Designing a minibinder for a 4-fold beta flower domain-containing protein from Actinomycetes

Target sequence: MSSYLFDMSGEVIAFRRSWADPHVFDARGDWIGWFPWDDNNAVDPDGHYLGTVVDDRLVRRNDWYDRPCTAPPPEPDTARPTGRPPTPHNFPNSFAYDDAHLQHLT

Starting binder sequence: SEMRKALRKLYEKAKKNPDHKKEADLIQRVLDSDEEMSKDELQALLNAIEMFLTYSNPSREIREAIEDALIRIIVEMFRKAREEERRRRGQ

Folding the sequences together gives this model.
């Protein structure tokens, strides 16, 4: 079952094929990022900071600093999300995080 | 709790640096209490830890421990919100 990722306002902006999927896909199912450090921080295929996963949110850390990143993995096949996205709860009042700078690729 | 584990790790790192005494003391007060934190208390804790990150110029090691703590505080806030939603629907 897919693990949906929301922005801070609760709109679906991405998904993982499962909660442990090392890849992030946009709403169309195209690959948009991956996790090079075995933590919650994702980069795009070019190695630029994509965002940080906080529970069911993909947000940006305002204190992010660039880090060495390995070469990206082979591009995975286009994915199709399964199940229905749940209704997310409001993101708490916070100044350490902002919405991910994602373009919804249409 | 995962939040208390993350706060303990942050506390242990922060207490080693006298410039972070105020922040370490705040975290210690949270850790010294076994009581469940309310939503308002979690919000205040979240903002206090965000101020630690933003205004105290912590080392890279401390910044990563702060980030882990921020994530776990937010996850705890989501857990309480889901519990409240479940209870509301059970009425």
């Amino acid at each position: 079952m897919s693990s949906y990722l929301f922005d801070m306002s609760g709109e679906v902006i991405a998904f993982r094929r499962s909660w442990a999927d090392p890849h992030v896909f946009d709403a169309r199912g195209d690959w948009i990022g991956w996790f090079p450090w075995d933590d919650n921080n994702a980069v795009d295929p070019d190695g630029h900071y994509l965002g940080t996963v906080v529970d069911d949110r993909l947000v940006r850390r305002n204190d992010w600093y660039d880090r060495p990143c390995t070469a990206p993995p082979p591009e995975p096949d286009t994915a199709r999300p399964t199940g229905r996205p749940p209704t997310p709860h409001n993101f708490p009042n916070s100044f350490a995080y902002d919405d991910a700078h994602l373009q919804h690729l249409t | 709790s995962e939040m208390r584990k993350a706060l303990r790790k942050l506390y242990e790192k922060a207490k080693k640096n006298p410039d972070h005494k105020k922040e370490a003391d705040l975290i210690q007060r949270v850790l010294d209490s076994d009581e469940e934190m309310s939503k308002d208390e979690l919000q205040a804790l979240l903002n206090a830890i965000e101020m630690f990150l933003t205004y105290s110029n912590p080392s890279r090691e401390i910044r990563e421990a702060i980030e882990d703590a921020l994530i776990r505080i937010i996850v705890e806030m989501f857990r309480k919100a889901r519990e409240e939603e479940r209870r509301r629907r059970g009425q």

All structures and binding outcomes here are computer predictions, not measurements.

1. The first design swaps binder Gln43 to Ser and Arg60 to Val. Gln43, on helix 3, hydrogen-bonds to the backbone of target Asn93, while Arg60, on helix 4, rests against target Tyr65. Does predicted binding drop from the baseline, the best design so far? Yes, it drops sharply, and the starting sequence remains the baseline. No reliable bound arrangement emerges. The shorter side chains may fail to reach their partners, though neither swap can be blamed alone.

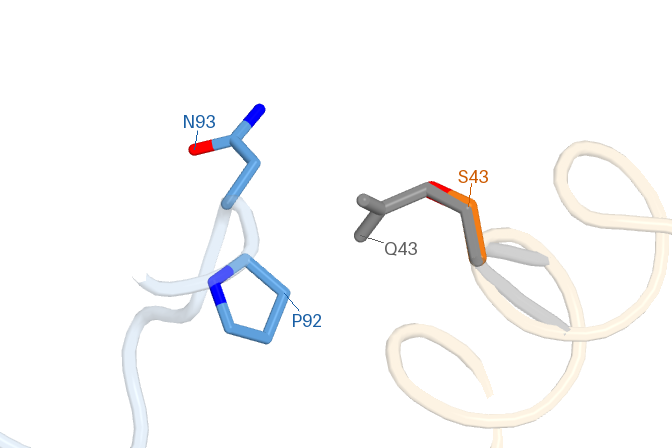
Gln43 to Ser, overlaid on the earlier pose, with the old side chain gray, the new one orange, and target Pro92 and Asn93 blue. Only one of the repeated predictions is pictured each time, with dashes for its possible hydrogen bonds; the discussion ignores those that don't recur across predictions.

2. On binder helix 3, Asn47 grazes target Asn93 and Phe95. Binder Glu50 lies against target Ser94, Phe95 and Ala96, hydrogen-bonding to the serine and to the backbone of the other two. Does swapping Asn47 to Tyr and Glu50 to Ser weaken the predicted interaction? Yes, severely, and the binder can no longer be placed with confidence. Serine probably cannot reproduce the glutamate's hydrogen bonds, but the bulky tyrosine may also interfere.

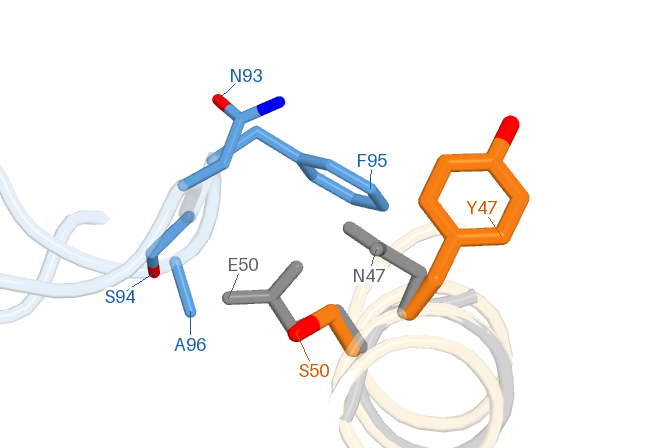
Asn47 to Tyr and Glu50 to Ser, overlaid on the earlier pose beside target Asn93, Ser94, Phe95 and Ala96.

3. This design swaps only binder Asn47 to Gly, removing the side chain that brushes target Asn93 and Phe95. Where does it land relative to the baseline? Far below it in predicted binding, with no dependable pose. Such light contacts do not explain the loss. Glycine's flexibility may destabilize helix 3 one turn from Glu50.

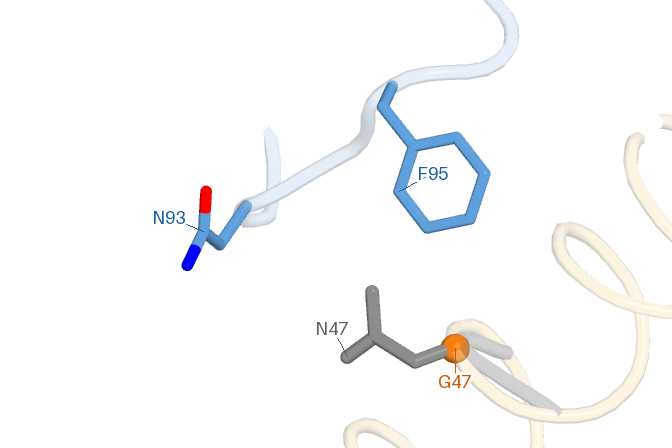
Asn47 to Gly, overlaid on the earlier pose beside target Asn93 and Phe95.

4. Consider swapping Ala65 to Leu and Met77 to Ile, both on binder helix 4. Ala65 has no persistent target contact, and Met77 leans on target Pro92. Does predicted binding drop? No, it climbs, and both swaps enter the baseline. Ile77 still meets Pro92, Leu65 finds no steady partner, and binder Glu85 loses its packing against target His89. The contacts offer no clear explanation. Isoleucine may fit the proline ring better, or leucine may support the binder's fold.

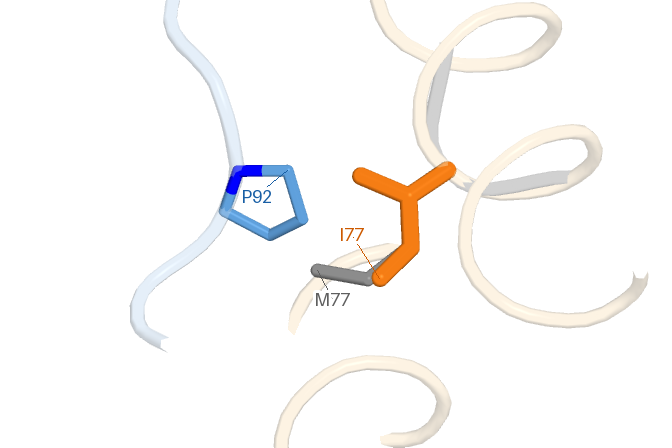
Met77 to Ile beside target Pro92.

5. Binder Glu50 holds the target loop from Ser94 to Ala96, while binder Arg63, on helix 4, only skims target Asp63 and Tyr65. Does swapping Glu50 to His and Arg63 to Tyr weaken the modelled interaction? Yes, greatly, leaving no trustworthy complex. A histidine ring is probably a poor substitute for a carboxylate that accepts several hydrogen bonds, although the tyrosine's share is unknown.

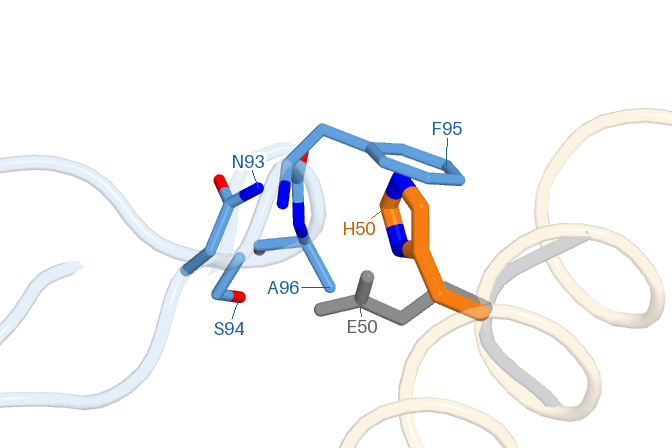
Glu50 to His, overlaid on the earlier pose beside target Asn93, Ser94, Phe95 and Ala96.

6. Binder Arg60 lies against target Tyr65. Where does swapping Arg60 to Leu put the design relative to the baseline? On par in predicted binding, so arginine stays. Leucine packs against the same ring, suggesting that this contact depends more on a stretch of hydrocarbon than on positive charge.

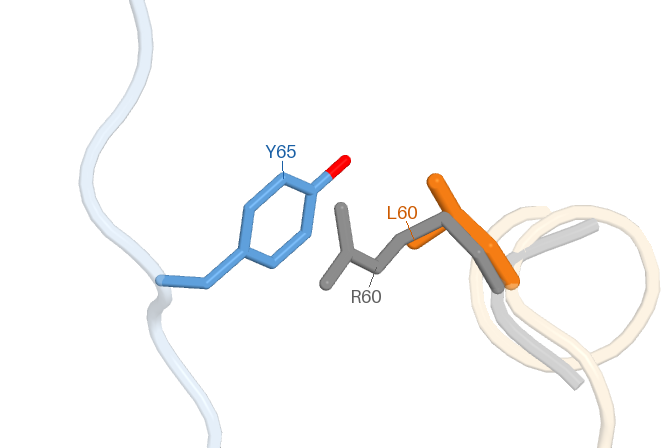
Arg60 to Leu beside target Tyr65.

7. Binder Glu67, on helix 4, forms a salt bridge with target Arg61 and a hydrogen bond with target Tyr97, and sits near the negative charge of target Asp63. Judge the swap of Glu67 to Gln: does predicted binding drop? No, it rises, and Gln67 joins the baseline. Glutamine packs against Arg61 and Tyr97 and hydrogen-bonds to both Asp63 and Tyr97, while binder Glu64 stops packing against target Tyr65. The neutral amide keeps glutamate's reach and can donate hydrogen bonds. Turning a repulsion into a hydrogen bond probably outweighs the lost salt bridge.

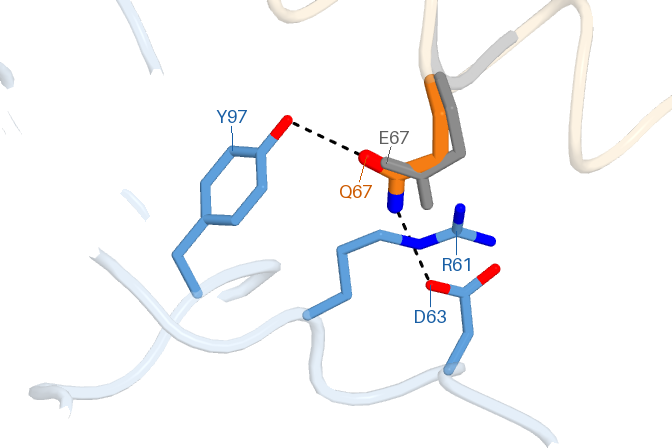
Glu67 to Gln among target Arg61, Asp63 and Tyr97.

8. With Gln67 in place, binder Arg60 still rests on target Tyr65. Does swapping Arg60 to Leu weaken the interaction in this setting? No, predicted binding is essentially unaffected, and the baseline keeps arginine. Leucine again preserves the tyrosine contact, so the two side chains appear to do much the same job.

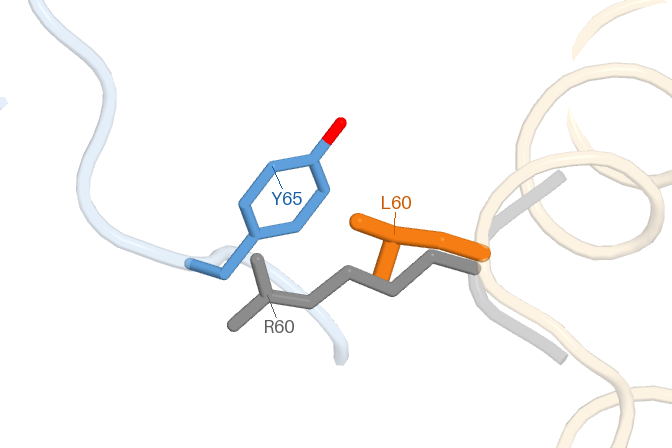
Arg60 to Leu next to target Tyr65.

9. Binder Glu85, toward the end of helix 4, now makes only glancing contact with target His89. Where does a design swapping Glu85 to Ala land? Far below the baseline in predicted binding, so glutamate stays. The bound position becomes uncertain. The faint original contact does not account for so large a fall, and alanine usually suits a helix.

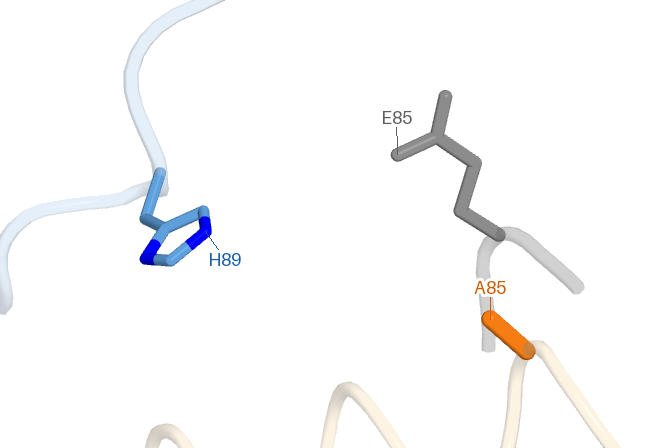
Glu85 to Ala beside target His89.

10. Take binder Glu50 to Arg together with Phe78 to Ala. Glu50 hydrogen-bonds to the target loop at Ser94, and Phe78, on helix 4, spreads across target Asp55, Arg57, His89, Phe91 and Pro92. Does predicted binding drop? Yes, steeply, and no convincing pose remains. Arginine puts a hydrogen-bond donor where an acceptor was, while alanine removes a broad packing surface. Either could be responsible.

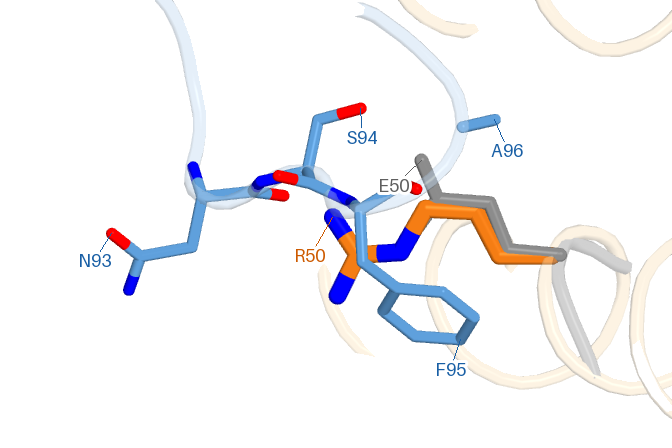
Glu50 to Arg, overlaid on the earlier pose beside target Asn93, Ser94, Phe95 and Ala96.

11. Binder Leu45, on helix 3, has no lasting contact with the target. Does swapping Leu45 to Phe weaken the predicted interaction? Yes, by a large margin. Phenylalanine makes no steady target contact either, so the interface contacts supply no reason. The larger ring may disturb how the binder's own helices fit together.

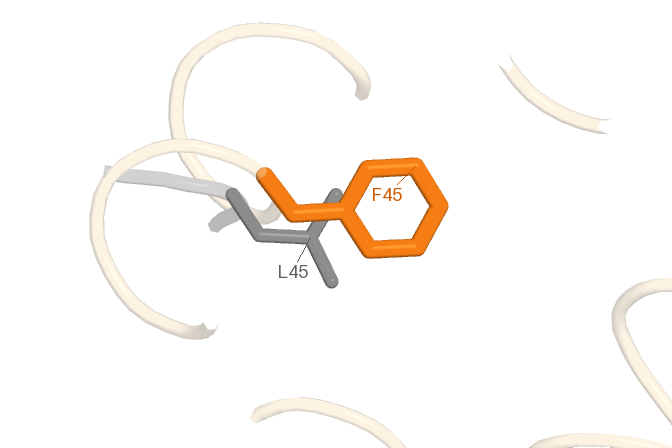
Leu45 to Phe, with no target residue close enough to be drawn.

12. This design swaps binder Ile77 to Arg and Phe78 to Trp. Both old residues touch target Pro92, and Phe78 also meets target Asp55, Arg57, His89 and Phe91. Where does it land relative to the baseline? Far below it in computed binding, without a credible docked arrangement. A charge beside the nonpolar proline may be costly, tryptophan may be too large for the site, or both.

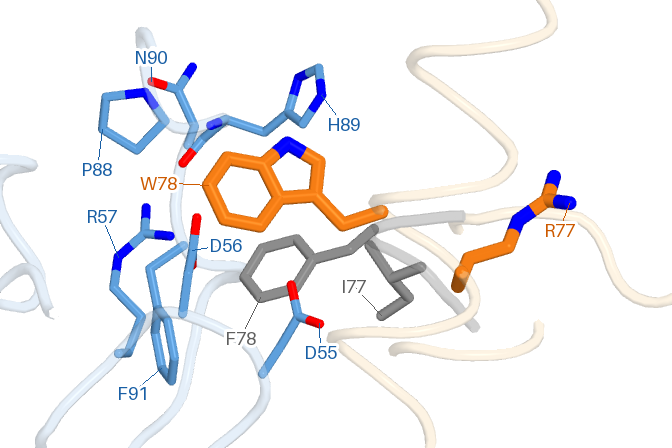
Ile77 to Arg and Phe78 to Trp, overlaid on the earlier pose near target Asp55, Arg57, His89 and Phe91.

13. Now swap binder Phe78 to Met and Glu85 to Ala. Phe78 covers target Asp55, Arg57, His89, Phe91 and Pro92, while Glu85 just reaches His89. Does predicted binding drop? No, it climbs, and both swaps pass into the baseline. Met78 packs against target Asp55, His89 and Asn90, and Ala85 grazes His89. Elsewhere, binder Arg82 gains a salt bridge to target Asp56, binder Val75 and Gln67 gain packing against target Asp55 and Asp63 respectively, and binder Leu70 leaves target Tyr97. Only Met78 separates this from design 9, so methionine makes the difference when Ala85 is present. Its flexible chain may let helix 4 settle more snugly.

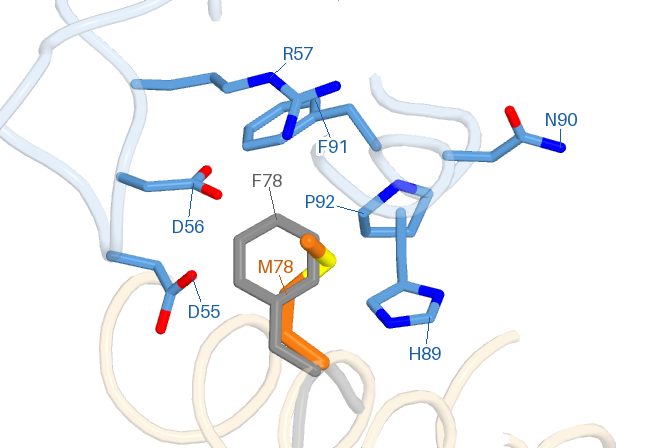
Phe78 to Met among target Asp55, Asp56, Arg57, His89, Asn90, Phe91 and Pro92.

14. Binder Met51, on helix 3, packs against target Phe95, and binder Ala85 lightly touches target His89. Does swapping Met51 to Gln and Ala85 to Glu weaken the predicted interaction? No, it is about the same, and the baseline stands. Gln51 only brushes Phe95, while Glu85 packs against His89. Binder Glu64 regains packing with target Tyr65, and binder Gln67 loses packing with target Asp63. The swaps may each matter little or may offset each other. Either way, Ala85 appears dispensable here.

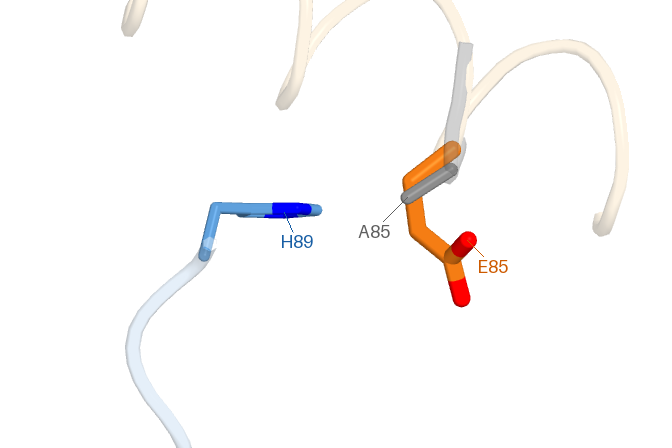
Ala85 to Glu beside target His89.

15. Binder Gln67 nestles against target Arg61, Asp63 and Tyr97, hydrogen-bonding to the latter two. Where does swapping Gln67 to Asn leave the design? Below the baseline in predicted binding, so glutamine stays. Asparagine retains only the Arg61 contact, and renewed packing of binder Glu64 and Leu70 against target Tyr65 and Tyr97 does not compensate. The same amide on a chain one carbon shorter apparently cannot reach its hydrogen-bond partners.

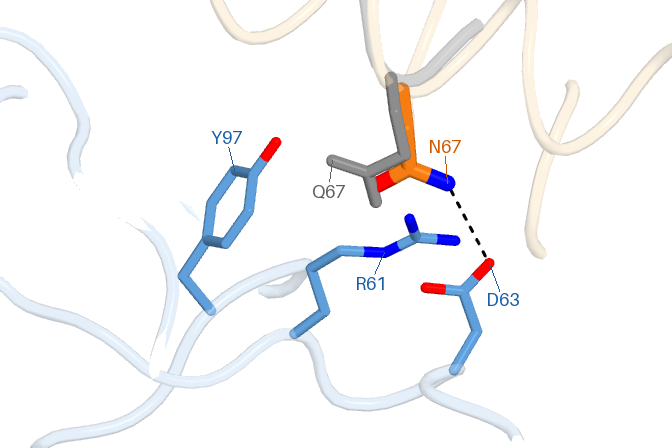
Gln67 to Asn among target Arg61, Asp63 and Tyr97.

16. Consider binder Gln43 to Arg with Glu50 to Leu. Gln43 hydrogen-bonds to the backbone of target Asn93, and Glu50 to the stretch that follows, Ser94 through Ala96. Does predicted binding drop? Yes, heavily, and the complex has no well-defined pose. Leucine's side chain cannot form hydrogen bonds, which is a plausible cause, but arginine may also disrupt the Asn93 contact.

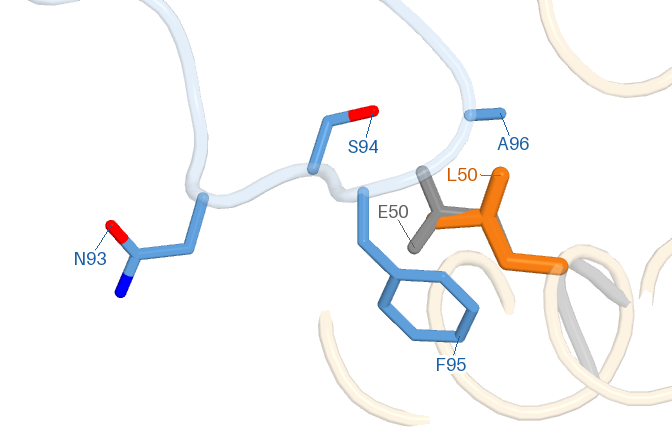
Glu50 to Leu, overlaid on the earlier pose beside target Asn93, Ser94, Phe95 and Ala96.

17. Binder Leu46, on helix 3, sits against target Pro92. Does swapping Leu46 to Tyr weaken the modelled interaction? Yes, drastically, and leucine stays. No secure placement is found for the binder. Since binder Ile74 and Ile77 also gather around this proline, there is probably too little room for a larger ring with a polar tip.

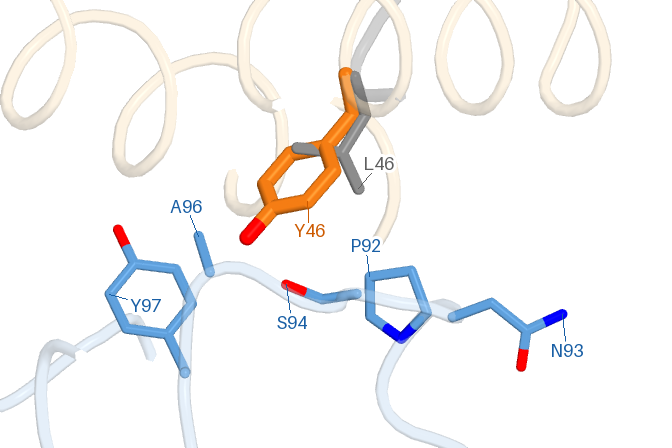
Leu46 to Tyr, overlaid on the earlier pose beside target Pro92, Asn93, Ser94, Ala96 and Tyr97.

The best overall is design 13, which carries Ala65 to Leu, Glu67 to Gln, Met77 to Ile, Phe78 to Met and Glu85 to Ala. Its predicted binding is far better than that of the starting binder, and its interface is modelled with confidence.

Final binder sequence: SEMRKALRKLYEKAKKNPDHKKEADLIQRVLDSDEEMSKDELQALLNAIEMFLTYSNPSREIRELIQDALIRIIVEIMRKAREEARRRRGQ

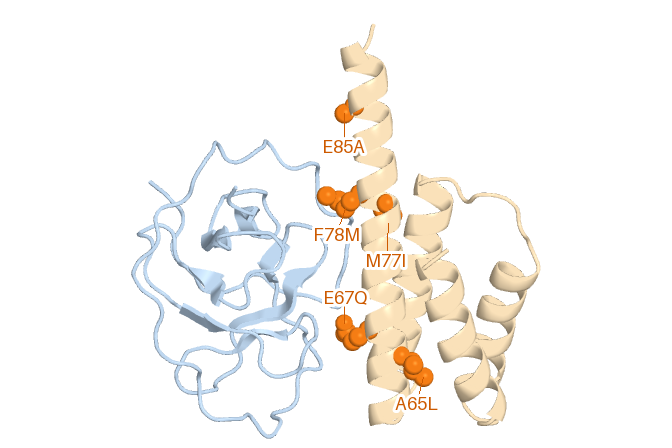
The whole final complex, with the target pale blue, the binder pale orange, and side chains that differ from the start as orange spheres.

On binder helix 3, the predictions favor polar side chains that hydrogen-bond to the target loop from Asn93 to Ala96, namely Gln43 and Glu50. Every design replacing either fares far worse, though each also carries a second swap. Around target Pro92, they favor medium-sized aliphatic residues, supplied by binder Leu46, Ile74 and Ile77.

On helix 4, the predictions favor a neutral amide at position 67 long enough to reach target Asp63 and Tyr97, and a flexible methionine at 78, at least alongside Ala85. Binder position 60 accepts either arginine or leucine against target Tyr65. The final model also pairs binder Glu64 with target Arg61 and Arg67, binder Arg63 with target Asp63, and binder Arg82 with target Asp55 and Asp56, although no design tests these salt bridges in isolation.

The predictions argue against binder Phe45, Tyr46 and Gly47, against a negative charge or a shorter amide at 67, and against Ala85 while Phe78 remains. Alanine or tryptophan at 78 and arginine at 77 are also suspect, but only on the evidence of paired swaps.